A lone tryptophan sits on a strand of this arginine-rich site on the ribonuclease P protein component, the target for a 71-residue minibinder.

Target sequence: MRHLWVQGRRLRKRADFQILLSEGKSWANRLLVLRARPNGMSTSRVGFSISKRVGNSVIRNRVKRRLREVVRQADLQNGWDLVFVARGPAAQADFQQAQGAAYELLRRARVLCDDRKESE

Starting binder, the initial lead: QEEIDEEEFLKLYEEKVRKEFPDATLLSKFIAEDGDDFIVIFAFKDKDGDIFFAFFDENGNFIEKAEYEEE

Modelled complex:
């Protein structure tokens, strides 16, 4: 049953996606690009894009999985749409390097929760 | 002092980008800082509805293409 996946892009790619992409700011480092915008919702959404310079489809899927896990562990504020793009050098990054690169961009974009979020 | 508006600056690349990807629909364009440099990024939708990003350096040279997948 995959109809929800097709409908999971529920926002019309033309109108809603253009709004998503046209409003926001972007930051980069050697490994990654982050584009972020407030979405006016109570949840955050994250997308990933992997440069073809990273490698073949097997390598790109591995990098994407690593980035997904890095971001899943991040304590993101609600209400943000985020897109990460992995650049060629990300092919050779281990988990800690990818995490450091992603966190640097997330902090510059100010989309992480404050330190109080985990202060138990 | 004259500051180049990001949107106006990006229009300088748009013609070149459309020649590079003539069958794709332009969705967005933006600049990302990369240390002391920057990269120019265009988001496209291909004919199958899939999203990709095209990267250009500050001289207008195509760098790389990255396919996007929603999670």
């Amino acid at each position: 049953m995959r109809h929800l996946w097709v409908q999971g892009r529920r926002l019309r790619k033309r109108a809603d996606f253009q709004i998503l992409l046209s409003e926001g700011k972007s930051w980069a480092n050697r490994l990654l690009v982050l584009r972020a915008r407030p979405n006016g919702m109570s949840t955050s959404r994250v997308g990933f894009s992997i440069s073809k310079r990273v490698g073949n489809s097997v390598i790109r899927n591995r990098v994407k999985r690593r980035l997904r896990e890095v971001v899943r562990q991040a304590d993101l504020q609600n209400g943000w749409d985020l897109v990460f793009v992995a650049r060629g050098p990300a092919a050779q990054a281990d988990f800690q390097q990818a995490q450091g690169a992603a966190y640097e961009l997330l902090r510059r974009a100010r989309v992480l929760c404050d330190d109080r979020k985990e202060s138990e | 002092q004259e500051e180049i508006d990001e949107e106006e600056f990006l229009k300088l690349y748009e013609e070149k980008v459309r020649k590079e990807f003539p069958d794709a629909t332009l969705l967005s364009k933006f600049i990302a800082e990369d240390g002391d440099d920057f990269i120019v990024i265009f988001a496209f939708k291909d004919k199958d509805g899939d999203i990709f990003f095209a990267f250009f350096d500050e001289n207008g040279n195509f760098i790389e293409k990255a396919e996007y997948e929603e999670e």

Every structure and binding outcome here is a computer prediction, not a measurement. Residues belong to the binder unless marked as the target's.

The p.Ser28Tyr/p.Ile63Val variant is predicted to bind no differently from the current lead. It adds a ring to strand 1 and trims a side chain on strand 4, but neither design docks reliably.

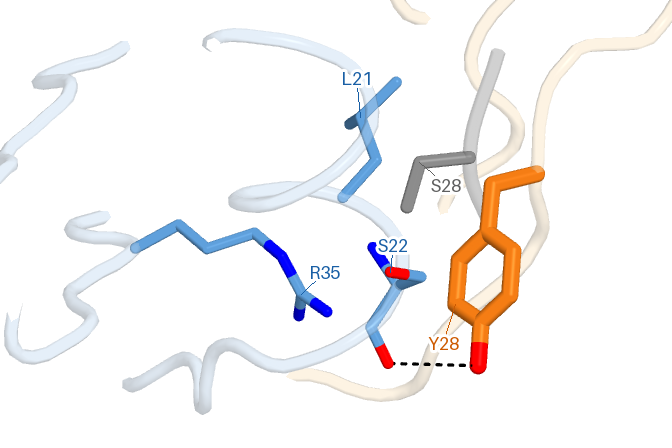
Substitution p.Ser28Tyr with target Leu21, Ser22 and Arg35, showing the old side chain in gray, the new in orange and the target's residues in blue. In every panel, a dashed line is a polar contact in that particular model; some don't hold up in repeat predictions, and the text doesn't count them.

In predicted binding, p.Ile63Thr/p.Glu69Val is essentially unchanged. This variant does find a defined position: the Thr63 backbone hydrogen-bonds to target Arg53, while Val69 pairs its backbone with that of target Phe48 and rests against target Lys64. Neither substitution is kept.

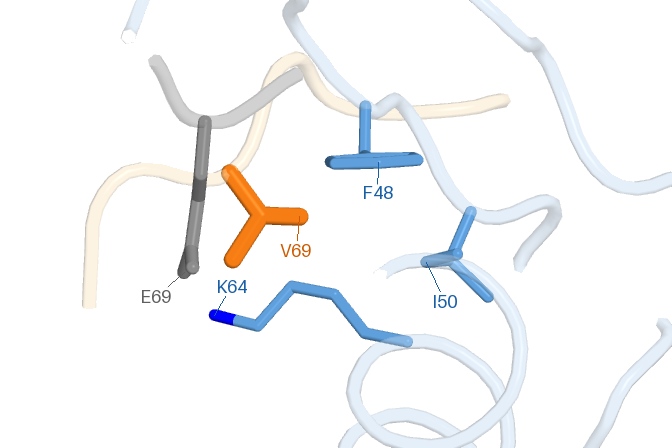
Substitution p.Glu69Val with target Phe48, Ile50 and Lys64.

Built from the current lead, p.Asp34Pro/p.Phe55Asp is the weaker predicted binder. No dependable contacts explain this, though proline in strand 1 or a charge replacing a ring in strand 3 could unsettle the sheet.

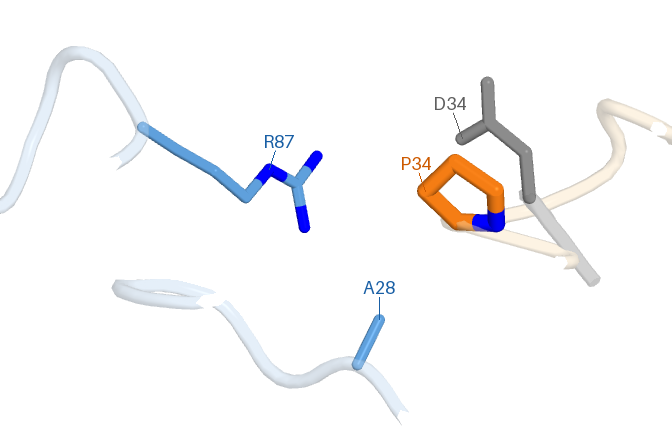
Substitution p.Asp34Pro with target Ala28 and Arg87, the old binder overlaid on the new pose.

Following p.Ile39Tyr/p.Ile41Leu, modelled binding is about the same. Strand 2 trades its branched isoleucines for an aromatic ring and a leucine, and the placement stays uncertain.

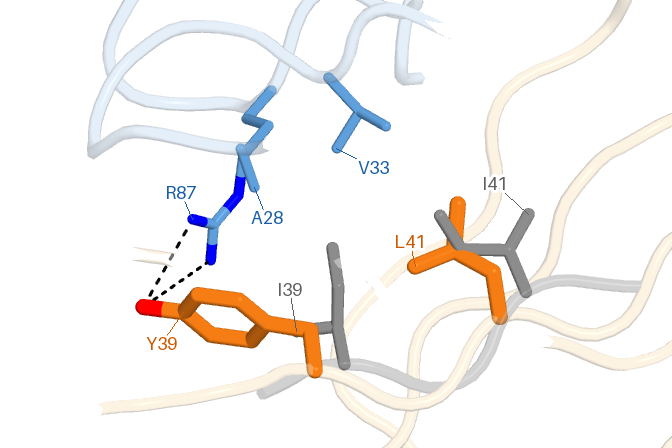
Substitutions p.Ile39Tyr/p.Ile41Leu with target Ala28, Val33 and Arg87.

Predicted affinity for p.Asp5Glu/p.Ile31Pro/p.Ile51Thr/p.Glu70Pro: no real departure from the current lead. Removing hydrophobic strand residues and stiffening the tail yields no trustworthy complex.

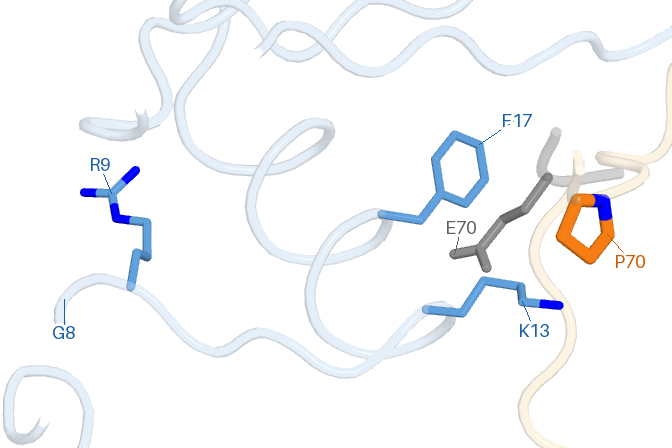
Substitution p.Glu70Pro with target Gly8, Arg9, Lys13 and Phe17.

With p.Leu26Gly/p.Ala32Lys in place, the binder is expected to underperform the current lead. Glycine may loosen strand 1, and lysine may suit a basic target poorly, but there is no reliable geometry to check either idea.

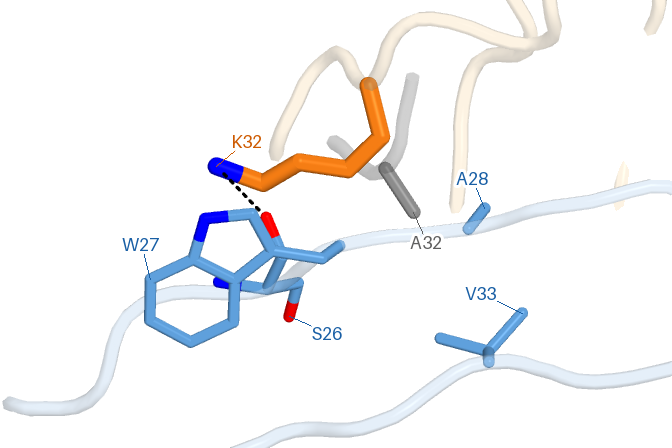
Substitution p.Ala32Lys with target Ser26, Trp27, Ala28 and Val33.

The p.Lys45Glu/p.Glu70Gly variant is computed to bind much like the current lead. It docks with Glu45 salt-bridged to target Arg14, while Gly70 has no lasting partner. The complementary charge brings no net gain, and the starting design remains the lead.

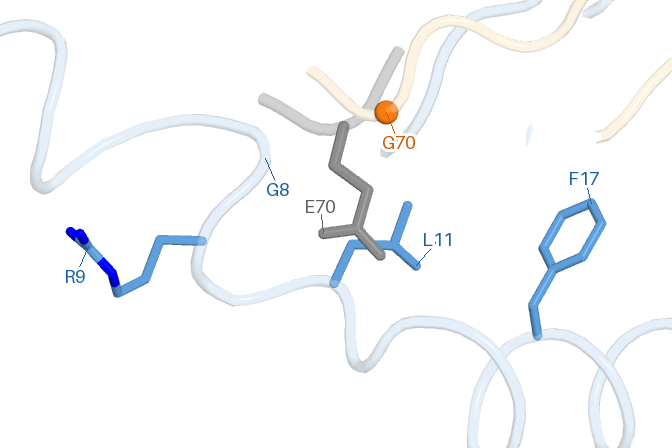
Substitution p.Glu70Gly with target Gly8, Arg9, Leu11 and Phe17.

Binding-wise, p.Leu27Val/p.Asp50Glu/p.Glu67Phe/p.Glu71Lys is predicted to be unchanged. The C-terminal stretch becomes less acidic, and its position on the target is unresolved.

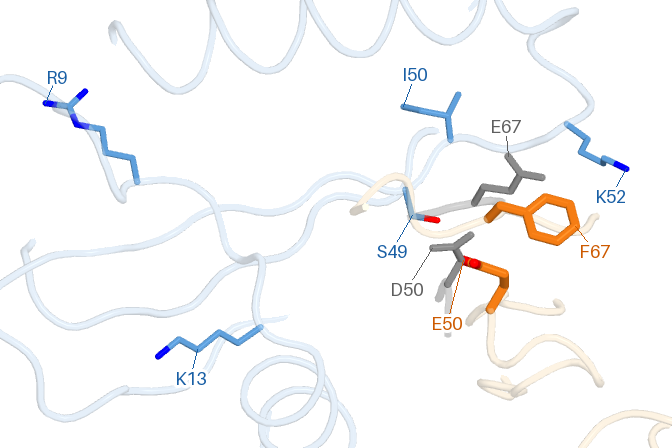
Substitutions p.Asp50Glu/p.Glu67Phe with target Arg9, Lys13, Ser49, Ile50 and Lys52.

Derived from the same lead, p.Leu27Trp/p.Ile31Asn is modelled as neither stronger nor weaker. Strand 1 gains a bulky ring and a polar amide without settling on the target.

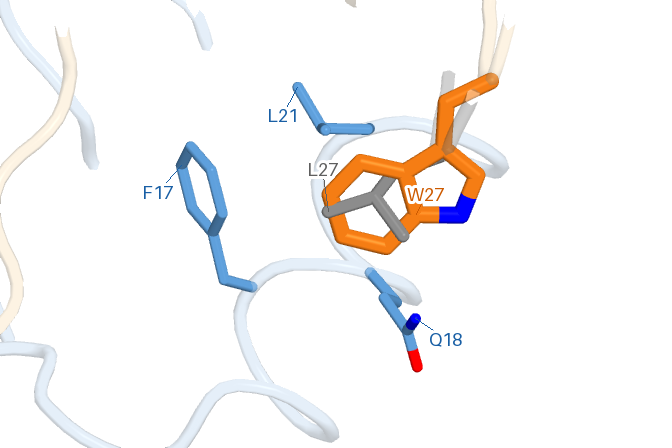
Substitution p.Leu27Trp with target Phe17, Gln18 and Leu21.

Following p.Ile63Tyr/p.Glu70Asp, predicted binding is unaltered. An aromatic on strand 4 and a shorter acid in the tail leave the docking in doubt.

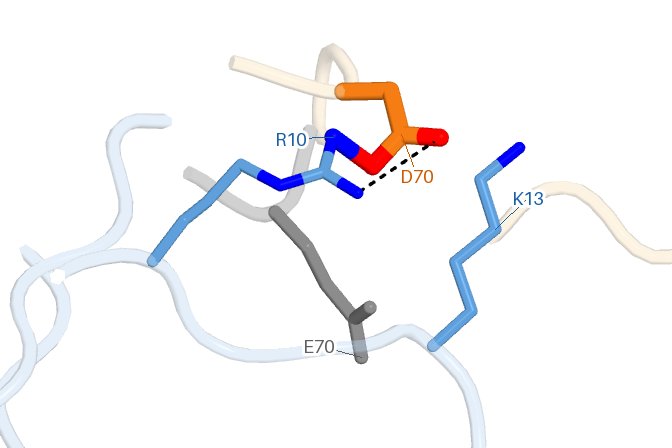
Substitution p.Glu70Asp with target Arg10 and Lys13, the old binder overlaid on the new pose.

Predicted affinity for p.Phe53Leu/p.Glu71Gln: an improvement over the current lead. An uncertain complex becomes well defined. Gln71 hydrogen-bonds to target Arg68 and the backbone of target Phe48, bonds through its own backbone to target Arg10, and nestles against target Arg10, Leu11, Arg12 and Gly47. An amide can donate hydrogen bonds as a carboxylate cannot, which may suit this spot. Leu53 only grazes target Phe17, Leu21 and Val85, though its smaller size could help the sheet seat. Both substitutions carry forward, their contributions unseparated.

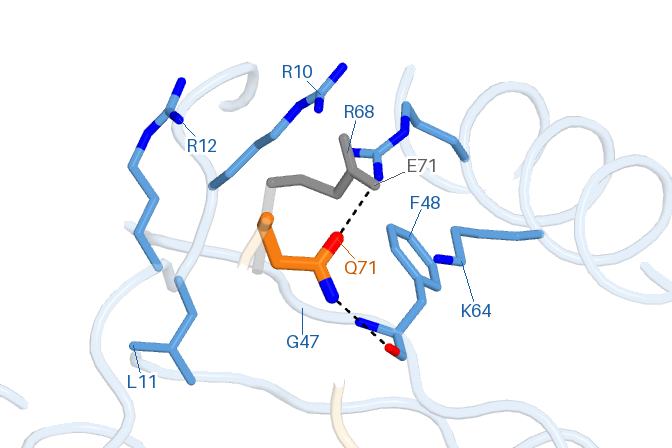
Substitution p.Glu71Gln with target Arg10, Leu11, Arg12, Gly47, Phe48 and Arg68.

With p.Asp34Glu/p.Asp50Asn/p.Phe55Leu/p.Glu67Asp in place, the binder is predicted to outperform the current lead. The longer Glu34 keeps the salt bridge to target Arg87 and the contact with target Asn29, and also reaches target Ala28. The shorter Asp67 retains a backbone hydrogen bond to target Ser49 and gains a salt bridge to target Lys52.

Other contacts diminish. Asn50 holds target Arg14 by a hydrogen bond in place of a salt bridge, and where Phe55 lay against target Val33 and Val85, Leu55 merely brushes target Val33 and Arg87. Elsewhere, Ala32, Ala66 and Tyr68 newly meet target Trp27, Ser49 and Gly47 respectively, suggesting a better overall fit. All four substitutions enter the lead.

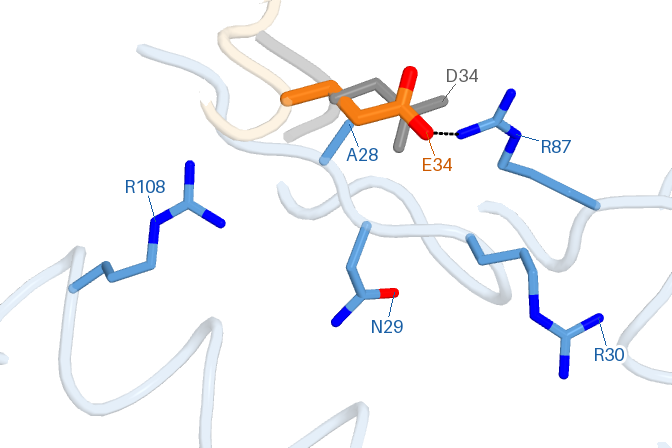
Substitution p.Asp34Glu with target Ala28, Asn29, Arg30, Arg87 and Arg108.

The p.Ile39Arg/p.Lys45Arg variant is a weaker predicted binder than the current lead. Ile39 sits against target Ala28 and Arg87, whereas Arg39 keeps only the latter contact and brings like charges together, a plausible penalty. Arg45 loses the lysine's hydrogen bond to target Gln18. The Gly49 backbone also releases target Arg14, and Gln71 leaves target Arg12.

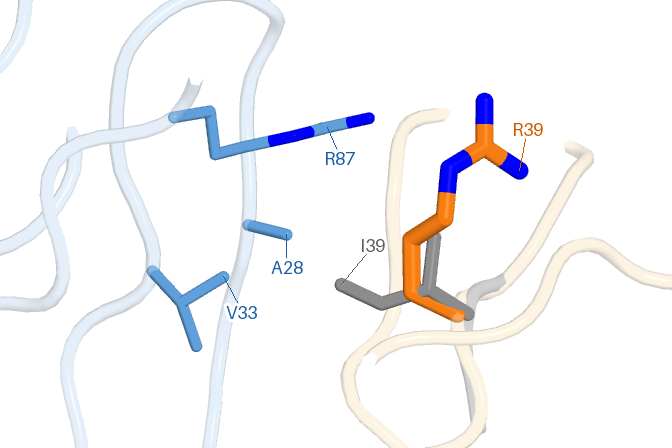
Substitution p.Ile39Arg with target Ala28, Val33 and Arg87.

In modelled binding, p.Phe30Ile/p.Glu33Arg/p.Glu34Asp/p.Glu64Ile is severely impaired, and no reliable complex remains. In the lead, Phe30 lies against target Leu21, Ser26 and Arg35, and the Glu33 backbone bonds to target Ala28 and Arg108. Glu64 forms a salt bridge with target Arg87 and hydrogen bonds with target Ser51 and the backbone of target Gly88. Isoleucine cannot supply that polar network, and Arg33 may be repelled by target Arg108. Asp34 is a less likely culprit, since it reaches target Arg87 in an earlier lead.

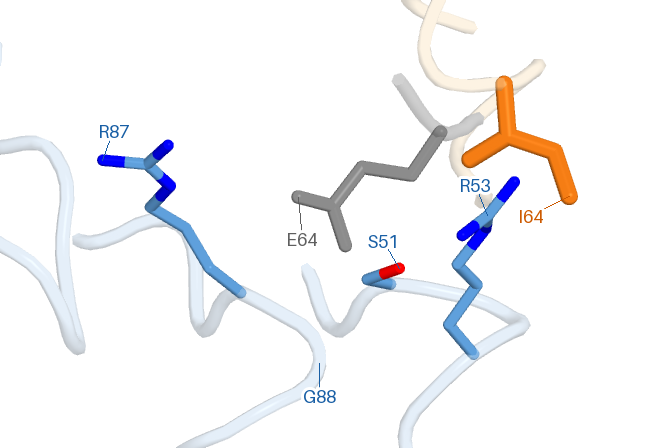
Substitution p.Glu64Ile with target Ser51, Arg53, Arg87 and Gly88, the variant overlaid on the earlier design's pose.

Built from the current lead, p.Lys45Gln/p.Lys65Arg is by far the stronger predicted binder. Gln45 gives up the hydrogen bond to target Gln18 and only skims it, while Arg65 keeps the lysine's backbone pairing with target Lys52. In the tail, Glu70 exchanges its packing and salt bridge with target Arg14 for a backbone hydrogen bond to target Lys64, and Gln71 stops leaning on target Arg10. These shifts do not readily explain so large a gain. This variant becomes the lead.

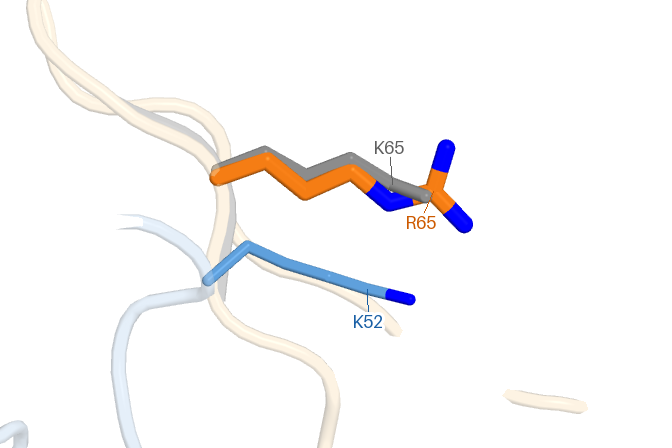
Substitution p.Lys65Arg with target Lys52.

Following p.Leu12Lys/p.Val17Ala, predicted binding is enhanced. Both positions lie on the binder's helix and make no persistent target contact before or after, so the effect is presumably indirect, perhaps through the fold. Both substitutions are kept.

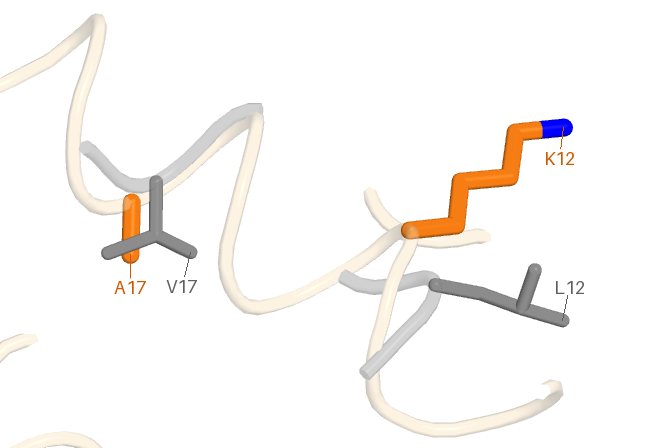
Substitutions p.Leu12Lys/p.Val17Ala, with no target residue near enough to draw.

Predicted affinity for p.Ala32Gly/p.Glu34Ala/p.Gln45Ser/p.Glu64Ala: a steep decline from the current lead, with the docking now uncertain. The alanines remove both carboxylates that pair with target Arg87. Gly32 drops the methyl group beside target Ser26 and Trp27, and Ser45 replaces a residue only marginally in contact. Losing Glu64 is common to both collapses, which suggests that it matters, although neither variant isolates it.

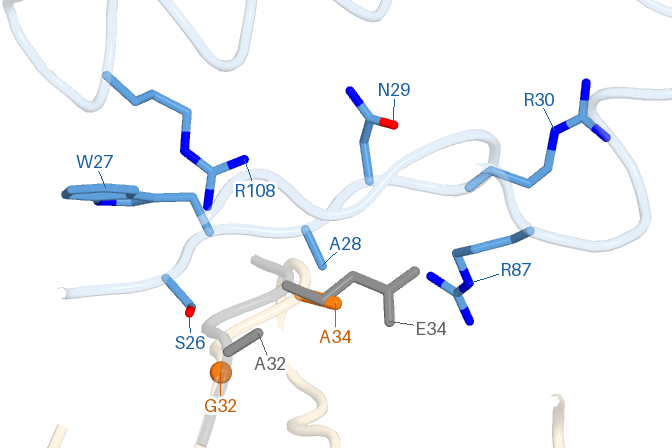
Substitutions p.Ala32Gly/p.Glu34Ala with target Ser26, Trp27, Ala28, Asn29 and Arg87, the variant overlaid on the earlier design's pose.

With p.Leu53Phe/p.Glu58Arg in place, the binder is computed to underperform the current lead. Leu53 lightly touches target Leu21, Ser49 and Val85, whereas the restored phenylalanine presses on these and on target Phe17 and Val83. Its neighbours shift: Leu27 moves from target Gln18 to target Leu21, Phe30 loses target Leu21, and Ile51 loses target Gln18. Meanwhile, Ile39 gains target Ala28, and Glu69 forms a salt bridge with target Lys64. The ring may crowd the interface, but Arg58, though it has no steady partner, makes the binder less acidic and could also be responsible.

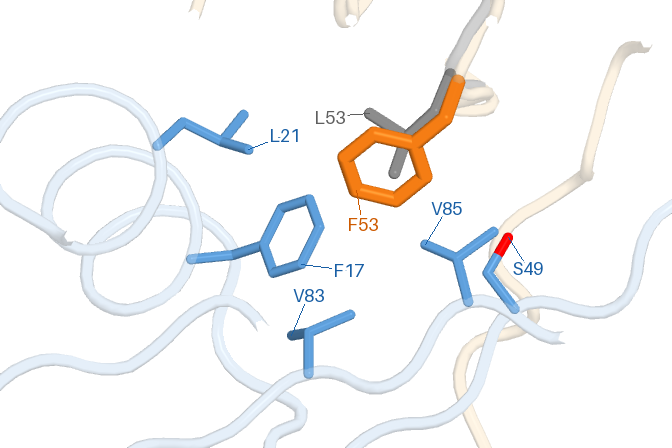
Substitution p.Leu53Phe with target Phe17, Leu21, Ser49, Val83 and Val85.

The best design overall is p.Leu12Lys/p.Val17Ala/p.Asp34Glu/p.Lys45Gln/p.Asp50Asn/p.Phe53Leu/p.Phe55Leu/p.Lys65Arg/p.Glu67Asp/p.Glu71Gln. It has a confidently modelled interface and is predicted to bind far better than the start.

Final sequence: QEEIDEEEFLKKYEEKARKEFPDATLLSKFIAEEGDDFIVIFAFQDKDGNIFLALFDENGNFIERADYEEQ

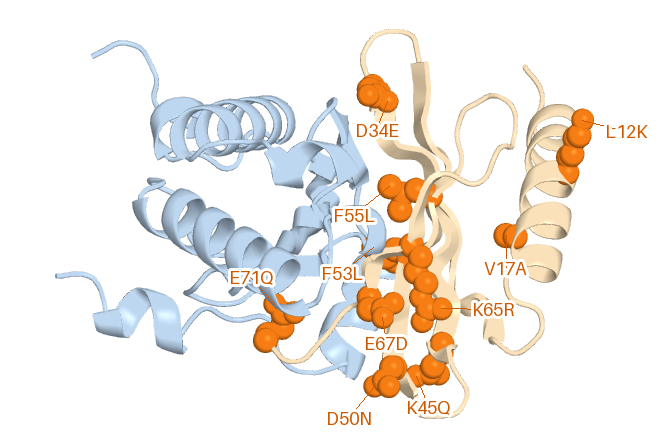
The whole final complex, with the target pale blue, the binder pale orange and the side chains that differ from the start as orange spheres.

Against this target, the predictions favor acids placed to meet its basic residues: Glu34 and Glu64 at target Arg87, Asp67 at target Lys52, and Glu69 at target Arg60. Backbone hydrogen bonds from position 33 and strand 4 secure the sheet, and a neutral amide at position 71 ties the tail to the backbone of target Phe48. Leu27, Phe30, Ala32, Ile39, Ile41, Ala43, Ile51 and Tyr68 supply nonpolar packing. The favored designs also carry leucine in place of phenylalanine at 53 and 55, amides at 45 and 50, and arginine at 65, though none of these substitutions is tested alone. With the same caution, the predictions argue against stripping the acids around target Arg87, adding positive charge at binder positions 32, 33 or 39, and putting proline at 34 or aspartate at 55.